The binder covers a patch of the peptide methionine sulfoxide reductase MsrA made mostly of loops, bordered by helical residues. This surface mixes aromatic rings, prolines and other nonpolar groups with acidic and polar side chains. Every structure and binding outcome here is a computed prediction, with no measured affinity behind it.

Target sequence: MEDGGSASLTPTKFKAKSDKRERAVFAGGCFWGLEYRFRKVDGVTGTAVGYSGGTKSNPTYEDVCSHTTGHAESVMVEFDPASVSYRKLADLFFTEFHNPTTKDRQGPDVGDSYRSVLFYANEAQLKDAKAARAAAQKGLAEPIVTELVSTKTFWPAEEYHQDYINKTGHFLCPIEPPKKSGGG

Starting binder, a 65-residue minibinder: QIDFEPFFEKMTIEELKFYLDRLEHPYKVLEGKSIEERAKLARIIDSNEEQRRVARRVLRRKLAQ

A model of the two together, with the target as the first chain:
């Protein structure tokens, strides 16, 4: 059973419209920057950064930085579905929050732990993810390489990493914009 | 073919020092690994040699200012 329901989250300031919560997990390069971007979306009620998609249990940041565990740096996003849809979050992921066209890399960060992955929790999320990917592809010169993977165990990263950019004021996670289609 | 310099130019000196430490981190995890694992890690470390070189160059320039 995936650990999507038990992960400790860092709350946002968003005032939710309802008690219903959904969770989504994305990987798209350095999780500090990806978390920061998701936290600014109205409707997002909490986030956690962590590791998912690999095989090592209880991985440390050091383990994952070696690029040998198969884990991707990932963000778990908790949101109020009455305020923002999963589809909207997927659209933002593909079009604004990272470059989805670089295999095992995000900007200057090279290695499989920085790869683009969308971890879908159910068939509805998978359907939305495919639609968001197809829509995002239309404006890009290069193919989107994002893996669509069924949710795996999400291993929370060390507390130091949570909400890192807001805590420190540093921004270390540059995005290389994807190449756009010419004239179109 | 990746031009790494613009990425590093946007970083502060402190951020760039931290980034370089991250790039060198895999060397710290080689101890106790099998021959196959060490070869895989070495290839990964070698793949970021250009990033390390450019980051050090940018850092030297920033420190000289």
């Amino acid at each position: 059973m995936e650990d999507g329901g038990s992960a400790s989250l860092t709350p946002t300031k968003f005032k939710a419209k309802s008690d219903k919560r959904e969770r989504a997990v994305f990987a798209g390069g350095c999780f500090w920057g990806l978390e920061y971007r998701f936290r600014k979306v109205d409707g997002v009620t909490g986030t956690a950064v962590g590791y998912s998609g690999g095989t090592k249990s209880n991985p440390t940041y050091e383990d994952v930085c070696s690029h040998t565990t198969g884990h991707a740096e990932s963000v778990m996003v908790e949101f109020d579905p009455a305020s923002v849809s999963y589809r909207k979050l997927a659209d933002l992921f593909f079009t604004e929050f990272h470059n989805p066209t670089t295999k095992d890399r995000q900007g200057p960060d090279v290695g499989d732990s920085y790869r683009s992955v969308l971890f879908y929790a159910n068939e509805a999320q998978l359907k939305d993810a495919k639609a968001a990917r197809a829509a995002a592809q239309k404006g890009l010169a290069e193919p989107i390489v994002t893996e669509l993977v069924s949710t795996k165990t999400f291993w929370p990263a060390e507390e130091y990493h949570q909400d890192y950019i807001n805590k420190t004021g540093h921004f270390l996670c540059p995005i290389e914009p994807p190449k756009k289609s010419g004239g179109g | 073919q990746i031009d790494f310099e613009p990425f590093f130019e946007k970083m502060t000196i402190e951020e760039l020092k931290f980034y370089l430490d991250r790039l060198e981190h895999p060397y710290k995890v080689l101890e106790g690994k099998s021959i196959e694992e060490r070869a895989k890690l070495a290839r990964i470390i070698d793949s970021n040699e250009e990033q390390r070189r450019v980051a050090r160059r940018v850092l030297r320039r920033k420190l000289a200012q």

Initially, the binder's first helix lies against target Pro108 and Pro174. Its second helix runs from target His170 and Leu172, past Trp32 and Asp109, to Glu62 and Ser66, while its third reaches His67 and Thr68. Each round mutates the current lead, the best design so far, and is judged against it.

## Round 1: F18I

Binder Phe18, in the second helix, rests against target Trp32 and Leu172. Replacing it with isoleucine is predicted to strengthen binding, and the variant becomes the current lead. Ile18 keeps Leu172 and adds His170, while binder Arg22 now meets Trp32. The smaller branched side chain may preserve nonpolar contact while leaving room for the arginine.

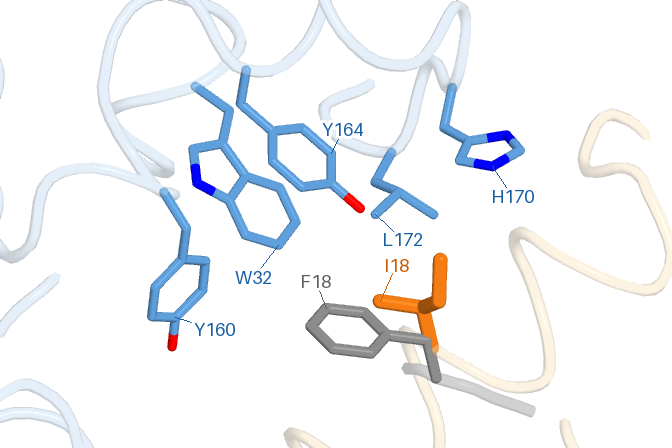
F18I near target Trp32, His170 and Leu172, with the old side chain in gray, the new one in orange and target residues in blue, as in all close-ups. Dashes in these pictures mark polar contacts in a single prediction; the description keeps to bonds found in a majority of the models.

## Round 2: E14D

Binder Glu14, early in the second helix, touches target His170. Shortening it to aspartate leaves predicted binding essentially unchanged, so Glu14 stays. Asp14 keeps the charge but only grazes the histidine, suggesting that this contact contributes little.

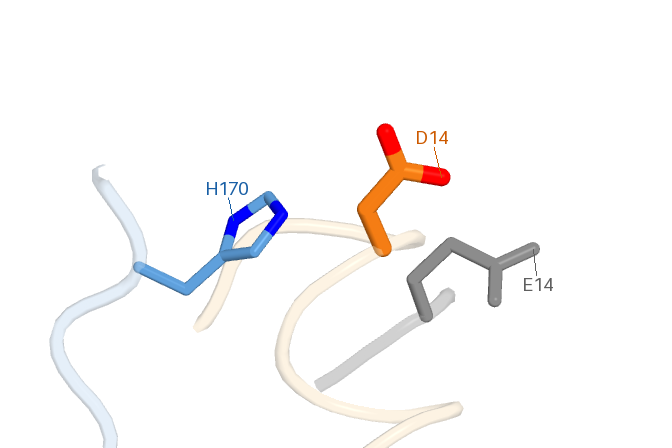
E14D beside target His170.

## Round 3: F4M, E15T and R22W

In the binder's first helix, Phe4 lies against target Pro108. In the second, Glu15 contacts target His170, Phe171 and Leu172 and hydrogen-bonds to the Phe171 backbone, while Arg22 touches Trp32 and forms a salt bridge with Asp109.

Together, the mutations are predicted to weaken binding greatly, and the lead stands. The variant cannot be placed reliably on the target, so its contacts are unknown. Losing an aromatic ring and both charged groups could explain this, but no single mutation can be blamed.

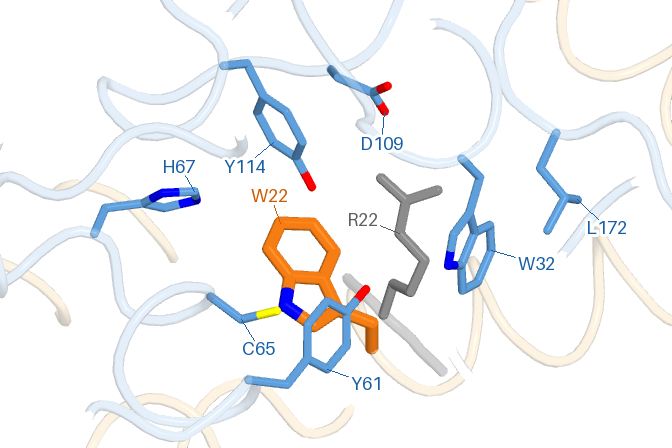
R22W near target Trp32, Asp109 and Tyr114, with the variant superimposed on the earlier design's pose.

## Round 4: H25F

Binder His25, further along the second helix, contacts target Tyr61. With phenylalanine here, binding is predicted to strengthen, and the mutation joins the lead. Phe25 spreads across Tyr61, Glu62 and Cys65. A slightly larger ring with no polar nitrogens to bury probably suits the tyrosine and cysteine better.

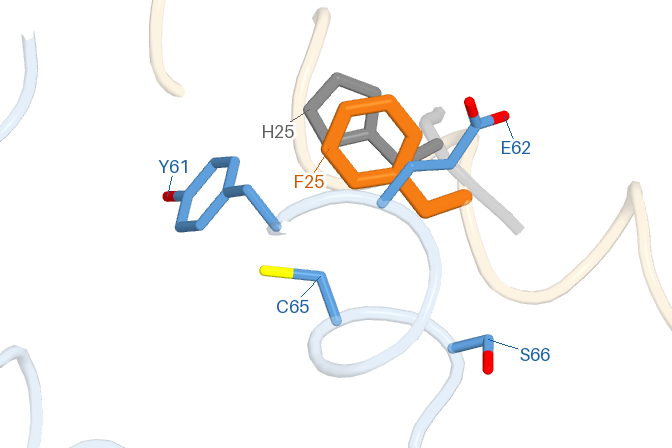
H25F beside target Tyr61, Glu62, Cys65 and Ser66.

## Round 5: R22F

In the current lead, binder Arg22 lies against target Tyr61, pairs with Asp109 and hydrogen-bonds to Tyr114. Phenylalanine in its place is predicted to weaken binding sharply and is not kept.

Phe22 touches Trp32 and Tyr61 but can make neither polar interaction. Elsewhere, binder Glu14, Glu37 and Lys40 gain contacts, while Leu41 leaves target Thr68. Despite its aromatic walls, this site appears to need a long, positively charged hydrogen-bond donor.

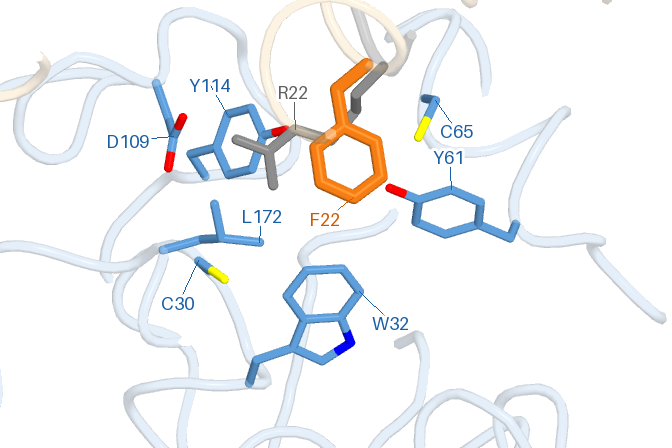
R22F among target Trp32, Tyr61, Asp109 and Tyr114.

## Round 6: P26Q

Binder Pro26, in the second helix, only brushes target Cys65, Ser66 and His67. The switch to glutamine is predicted to strengthen binding and carries forward.

Gln26 hydrogen-bonds to target Tyr61 and Tyr114 and rests against Cys65. Binder Glu14, Val29 and Val44's predecessor at that position, isoleucine, pick up target His170, Glu62 and Gly111, respectively, while Arg22 loses its bond to Tyr114 and Leu41 its contact with Thr68. The benefit plausibly comes from a side chain that reaches the tyrosine hydroxyls, and removing proline may also steady the helix.

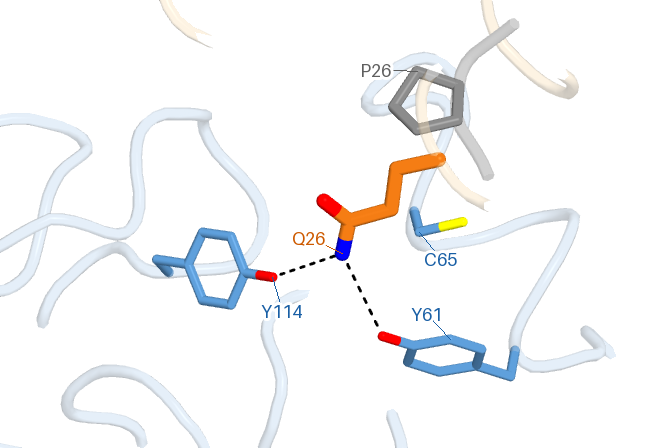
P26Q near target Tyr61, Cys65 and Tyr114, with the old binder superimposed on the new pose.

## Round 7: M11Y

Binder Met11, in the loop between the first two helices, makes only glancing contact with target Leu172. Tyrosine brings no clear change in predicted binding, and methionine remains. Tyr11 reaches Leu172 and Pro174, but binder Phe7 loses Pro174, so one ring may simply take over from another.

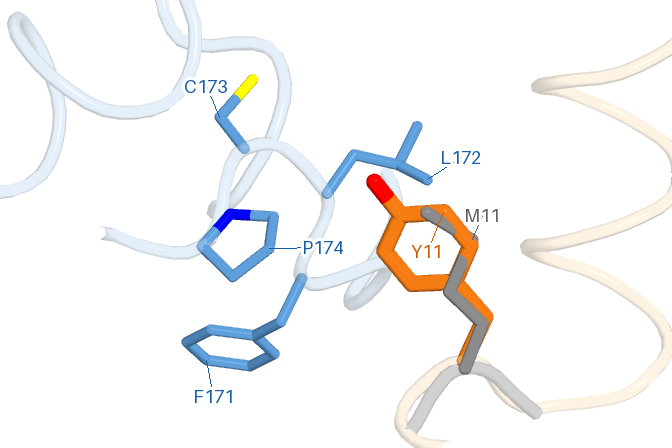
M11Y beside target Phe171, Leu172, Cys173 and Pro174.

## Round 8: E14D

Binder Glu14, which touches target His170 in this lead too, again becomes aspartate. Predicted binding holds level, and the lead is unchanged. The shorter acid nearly loses the histidine, apparently at little cost.

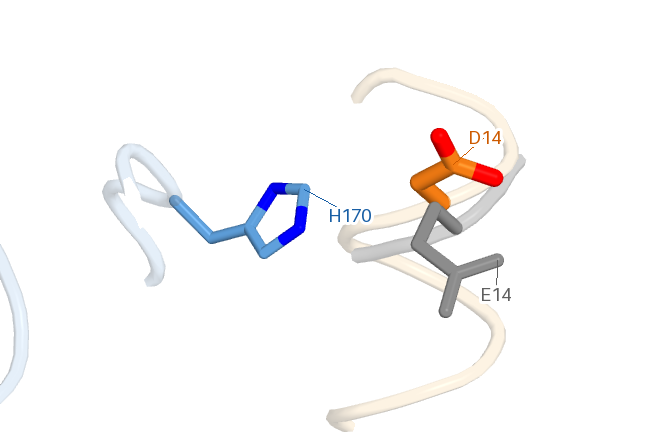
E14D next to target His170.

## Round 9: L41Q

Binder Leu41, in the third helix, skims target Ser66, His67 and Thr68. Glutamine is predicted to neither strengthen nor weaken binding appreciably and is set aside. Gln41 is just as loosely engaged, which probably explains why polarity matters little here.

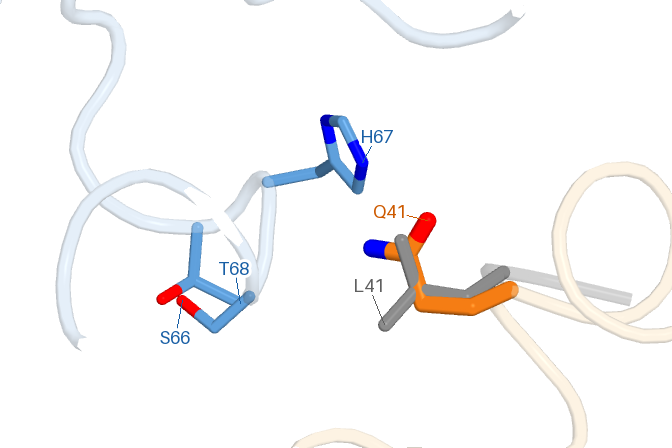
L41Q near target Ser66, His67 and Thr68.

## Round 10: F7S

Binder Phe7, in the first helix, spans target Gly107, Pro108, Pro174 and Glu176. Cutting it back to serine is predicted to weaken binding, so the phenylalanine stays. Ser7 retains only Pro108, and binder Ile44 loses target Val110. Aromatic rings stack well against prolines, and serine is probably too small and polar to bridge these two loops.

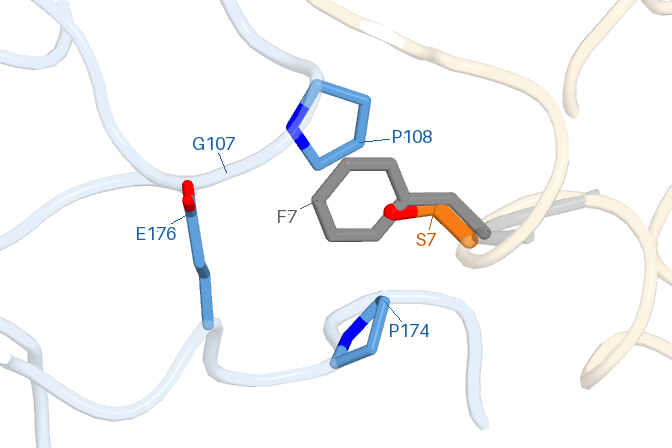
F7S facing target Gly107, Pro108, Pro174 and Glu176.

## Round 11: K40R

Binder Lys40, in the third helix, has no persistent partner on the target. Predicted binding is about the same with arginine, which is not adopted. Arg40 finds no lasting contact either, as might be expected from an exchange of like charges away from the target.

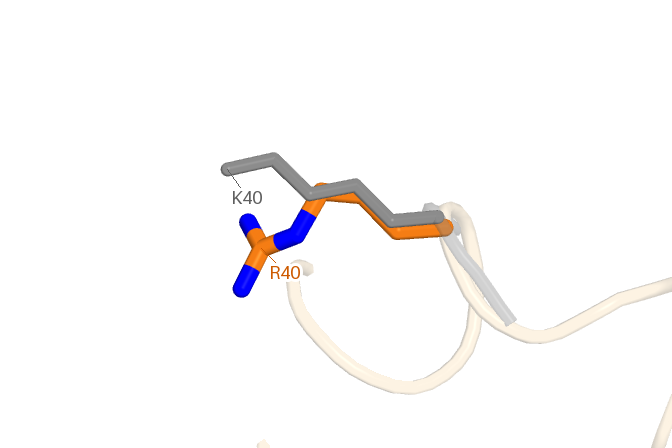
K40R, with no target residue near enough to be drawn.

## Round 12: Y19Q, I44V and S47A

Binder Tyr19, in the second helix, contacts target Pro108 and hydrogen-bonds to Asp109. In the third helix, Ile44 touches target His67, Val110 and Gly111, and Ser47 touches Val110. The combination is predicted to strengthen binding and becomes the current lead.

Gln19 only grazes Asp109 and Leu172, Val44 keeps His67 and Val110, and Ala47 keeps Val110. Meanwhile, binder Arg22 regains Trp32 and its hydrogen bond to Tyr114. Smaller side chains may let the arginine settle better, and alanine suits both a helix and a nonpolar neighbor. The individual contributions cannot be separated.

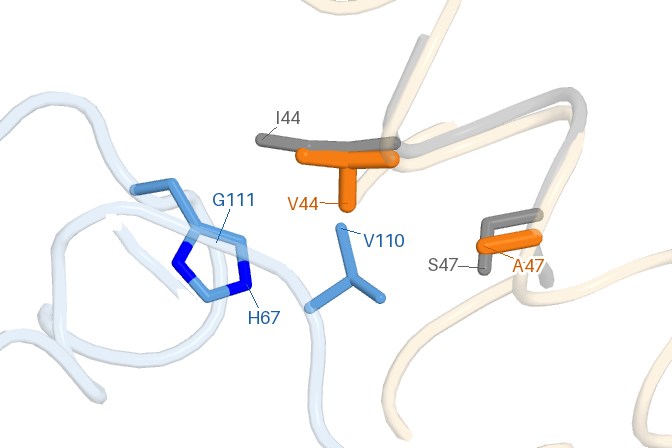
I44V and S47A beside target His67, Val110 and Gly111.

## Round 13: Q26W

Binder Gln26 now rests against target Cys65 and hydrogen-bonds to Tyr114. Tryptophan leaves predicted binding roughly where it is, so glutamine is retained.

Trp26 keeps Cys65 and hydrogen-bonds to Tyr61, consistent with this position suiting a donor that reaches a tyrosine. However, binder Arg22 loses its bonds to Asp109 and Tyr114, and Leu30 loses Ser66. The large ring may compensate, but the contacts do not fully explain why these losses cost so little.

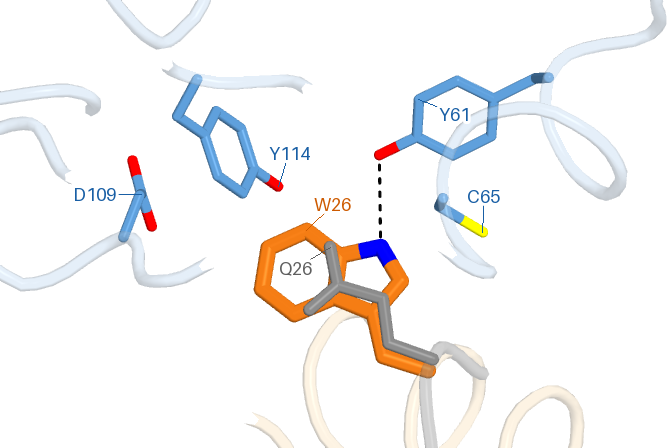
Q26W among target Tyr61, Cys65, Asp109 and Tyr114.

## Round 14: V29M

Binder Val29, late in the second helix, sits against target Glu62 and Ser66. Lengthening it to methionine is predicted to weaken binding, and the lead keeps valine. Met29 touches only Glu62, and binder Leu30 and Lys33 also lose Ser66. The longer side chain may hold this end of the helix away from the target.

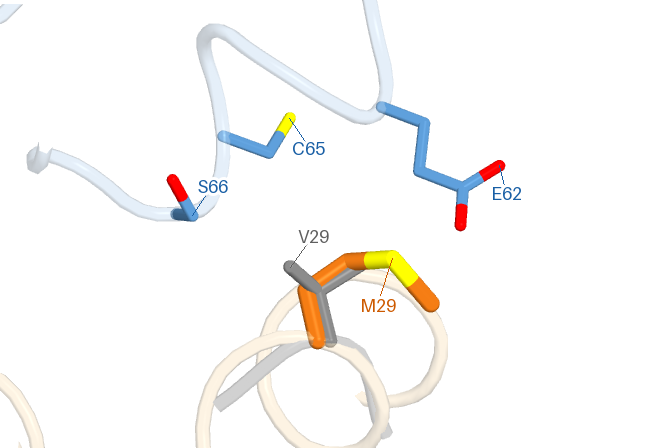
V29M near target Glu62, Cys65 and Ser66.

## Round 15: E14D

Binder Glu14, still against target His170, is exchanged for aspartate in the present lead. Once more, predicted binding hardly moves, and Glu14 stays. Asp14 makes only marginal contact with the histidine, reinforcing the inference that the acid's length is unimportant.

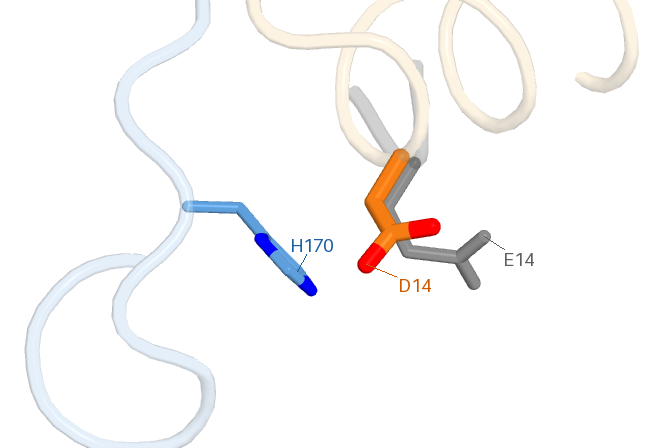
E14D alongside target His170.

## Round 16: L41F

Binder Leu41, still at the fringe of target Ser66, His67 and Thr68, becomes phenylalanine. Binding is predicted to weaken, and the mutation is dropped.

Phe41 does engage His67 and Thr68, while binder Gln26 gains a hydrogen bond to Tyr61 and Val29 reaches Cys65. But binder Phe25 loses Cys65 and Leu30 loses Ser66. Since glutamine is tolerated here, the rigid ring's bulk may be nudging the second helix into a poorer fit.

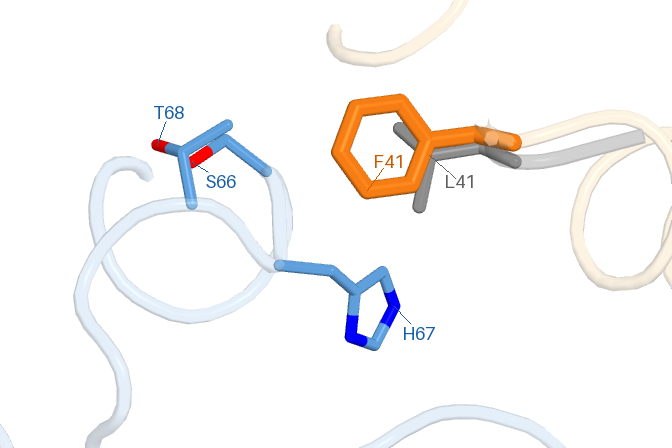
L41F beside target Ser66, His67 and Thr68.

## Round 17: F7I, Q19F and R22Y

Binder Phe7 spans target Gly107, Pro108, Pro174 and Glu176, and Gln19 lightly touches Asp109 and Leu172. Arg22 contacts Trp32, pairs with Asp109 and hydrogen-bonds to Tyr114. Mutating them together is predicted to weaken binding severely, and the lead stands.

Ile7 keeps only Pro108, which Phe19 also touches. Tyr22 meets Tyr61 and bonds to Tyr114 but cannot form the salt bridge. Binder Gln26 trades its bond to Tyr114 for one to His67, and Leu30 and Lys33 leave Ser66. The losses at positions 7 and 22 echo rounds 10 and 5, although this round isolates neither.

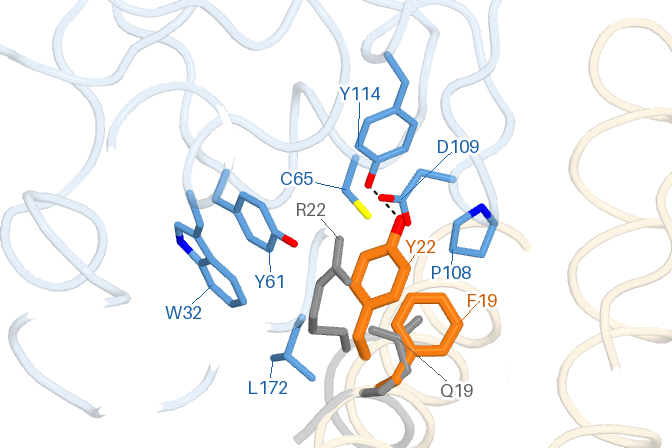
R22Y and Q19F near target Trp32, Tyr61, Pro108, Asp109 and Tyr114.

## The final design

The best design comes from round 12 and carries F18I, Y19Q, H25F, P26Q, I44V and S47A. It is predicted to bind far more strongly than the starting binder, with a confidently modelled interface.

Final sequence: QIDFEPFFEKMTIEELKIQLDRLEFQYKVLEGKSIEERAKLARVIDANEEQRRVARRVLRRKLAQ

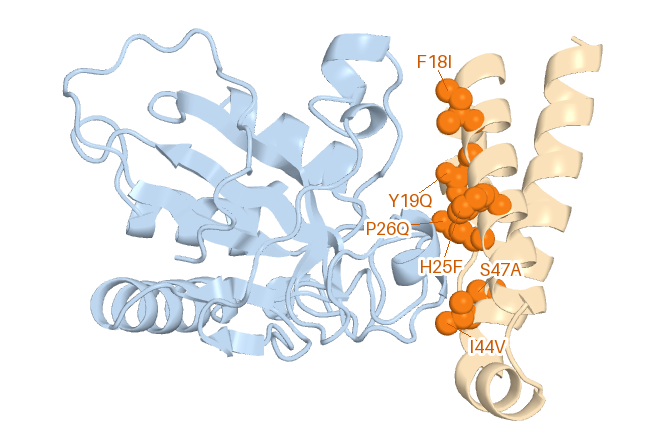
The whole final complex, with the target in pale blue, the binder in pale orange and side chains that differ from the start as orange spheres.

## What this target wants

The predictions favor a second helix built around binder Arg22, which reaches target Trp32, Asp109 and Tyr114. Every variant with an aromatic residue there fares far worse, though only phenylalanine is tried alone. Around it, they favor a compact nonpolar residue at 18 against target Leu172, a nonpolar ring at 25 against Tyr61 and Cys65, and a hydrogen-bond donor such as glutamine instead of proline at 26.

At the flanks, the predictions favor binder Phe7 bridging target Pro108 and Pro174, and a short Val29 against Glu62 and Ser66. Binder Val44 and Ala47 suit target Val110, but are supported only as a set with Gln19. Binder Phe4 against target Pro108 and Glu15 at the Phe171 backbone persist in the final interface, though neither is tested alone.

Binder positions 11, 14 and 40 tolerate the mutations tried, without gain. The changes to avoid, by these predictions, are replacing Arg22 with a ring, shrinking Phe7, and adding bulk at 29 or 41, where even new contacts can accompany a poorer overall fit.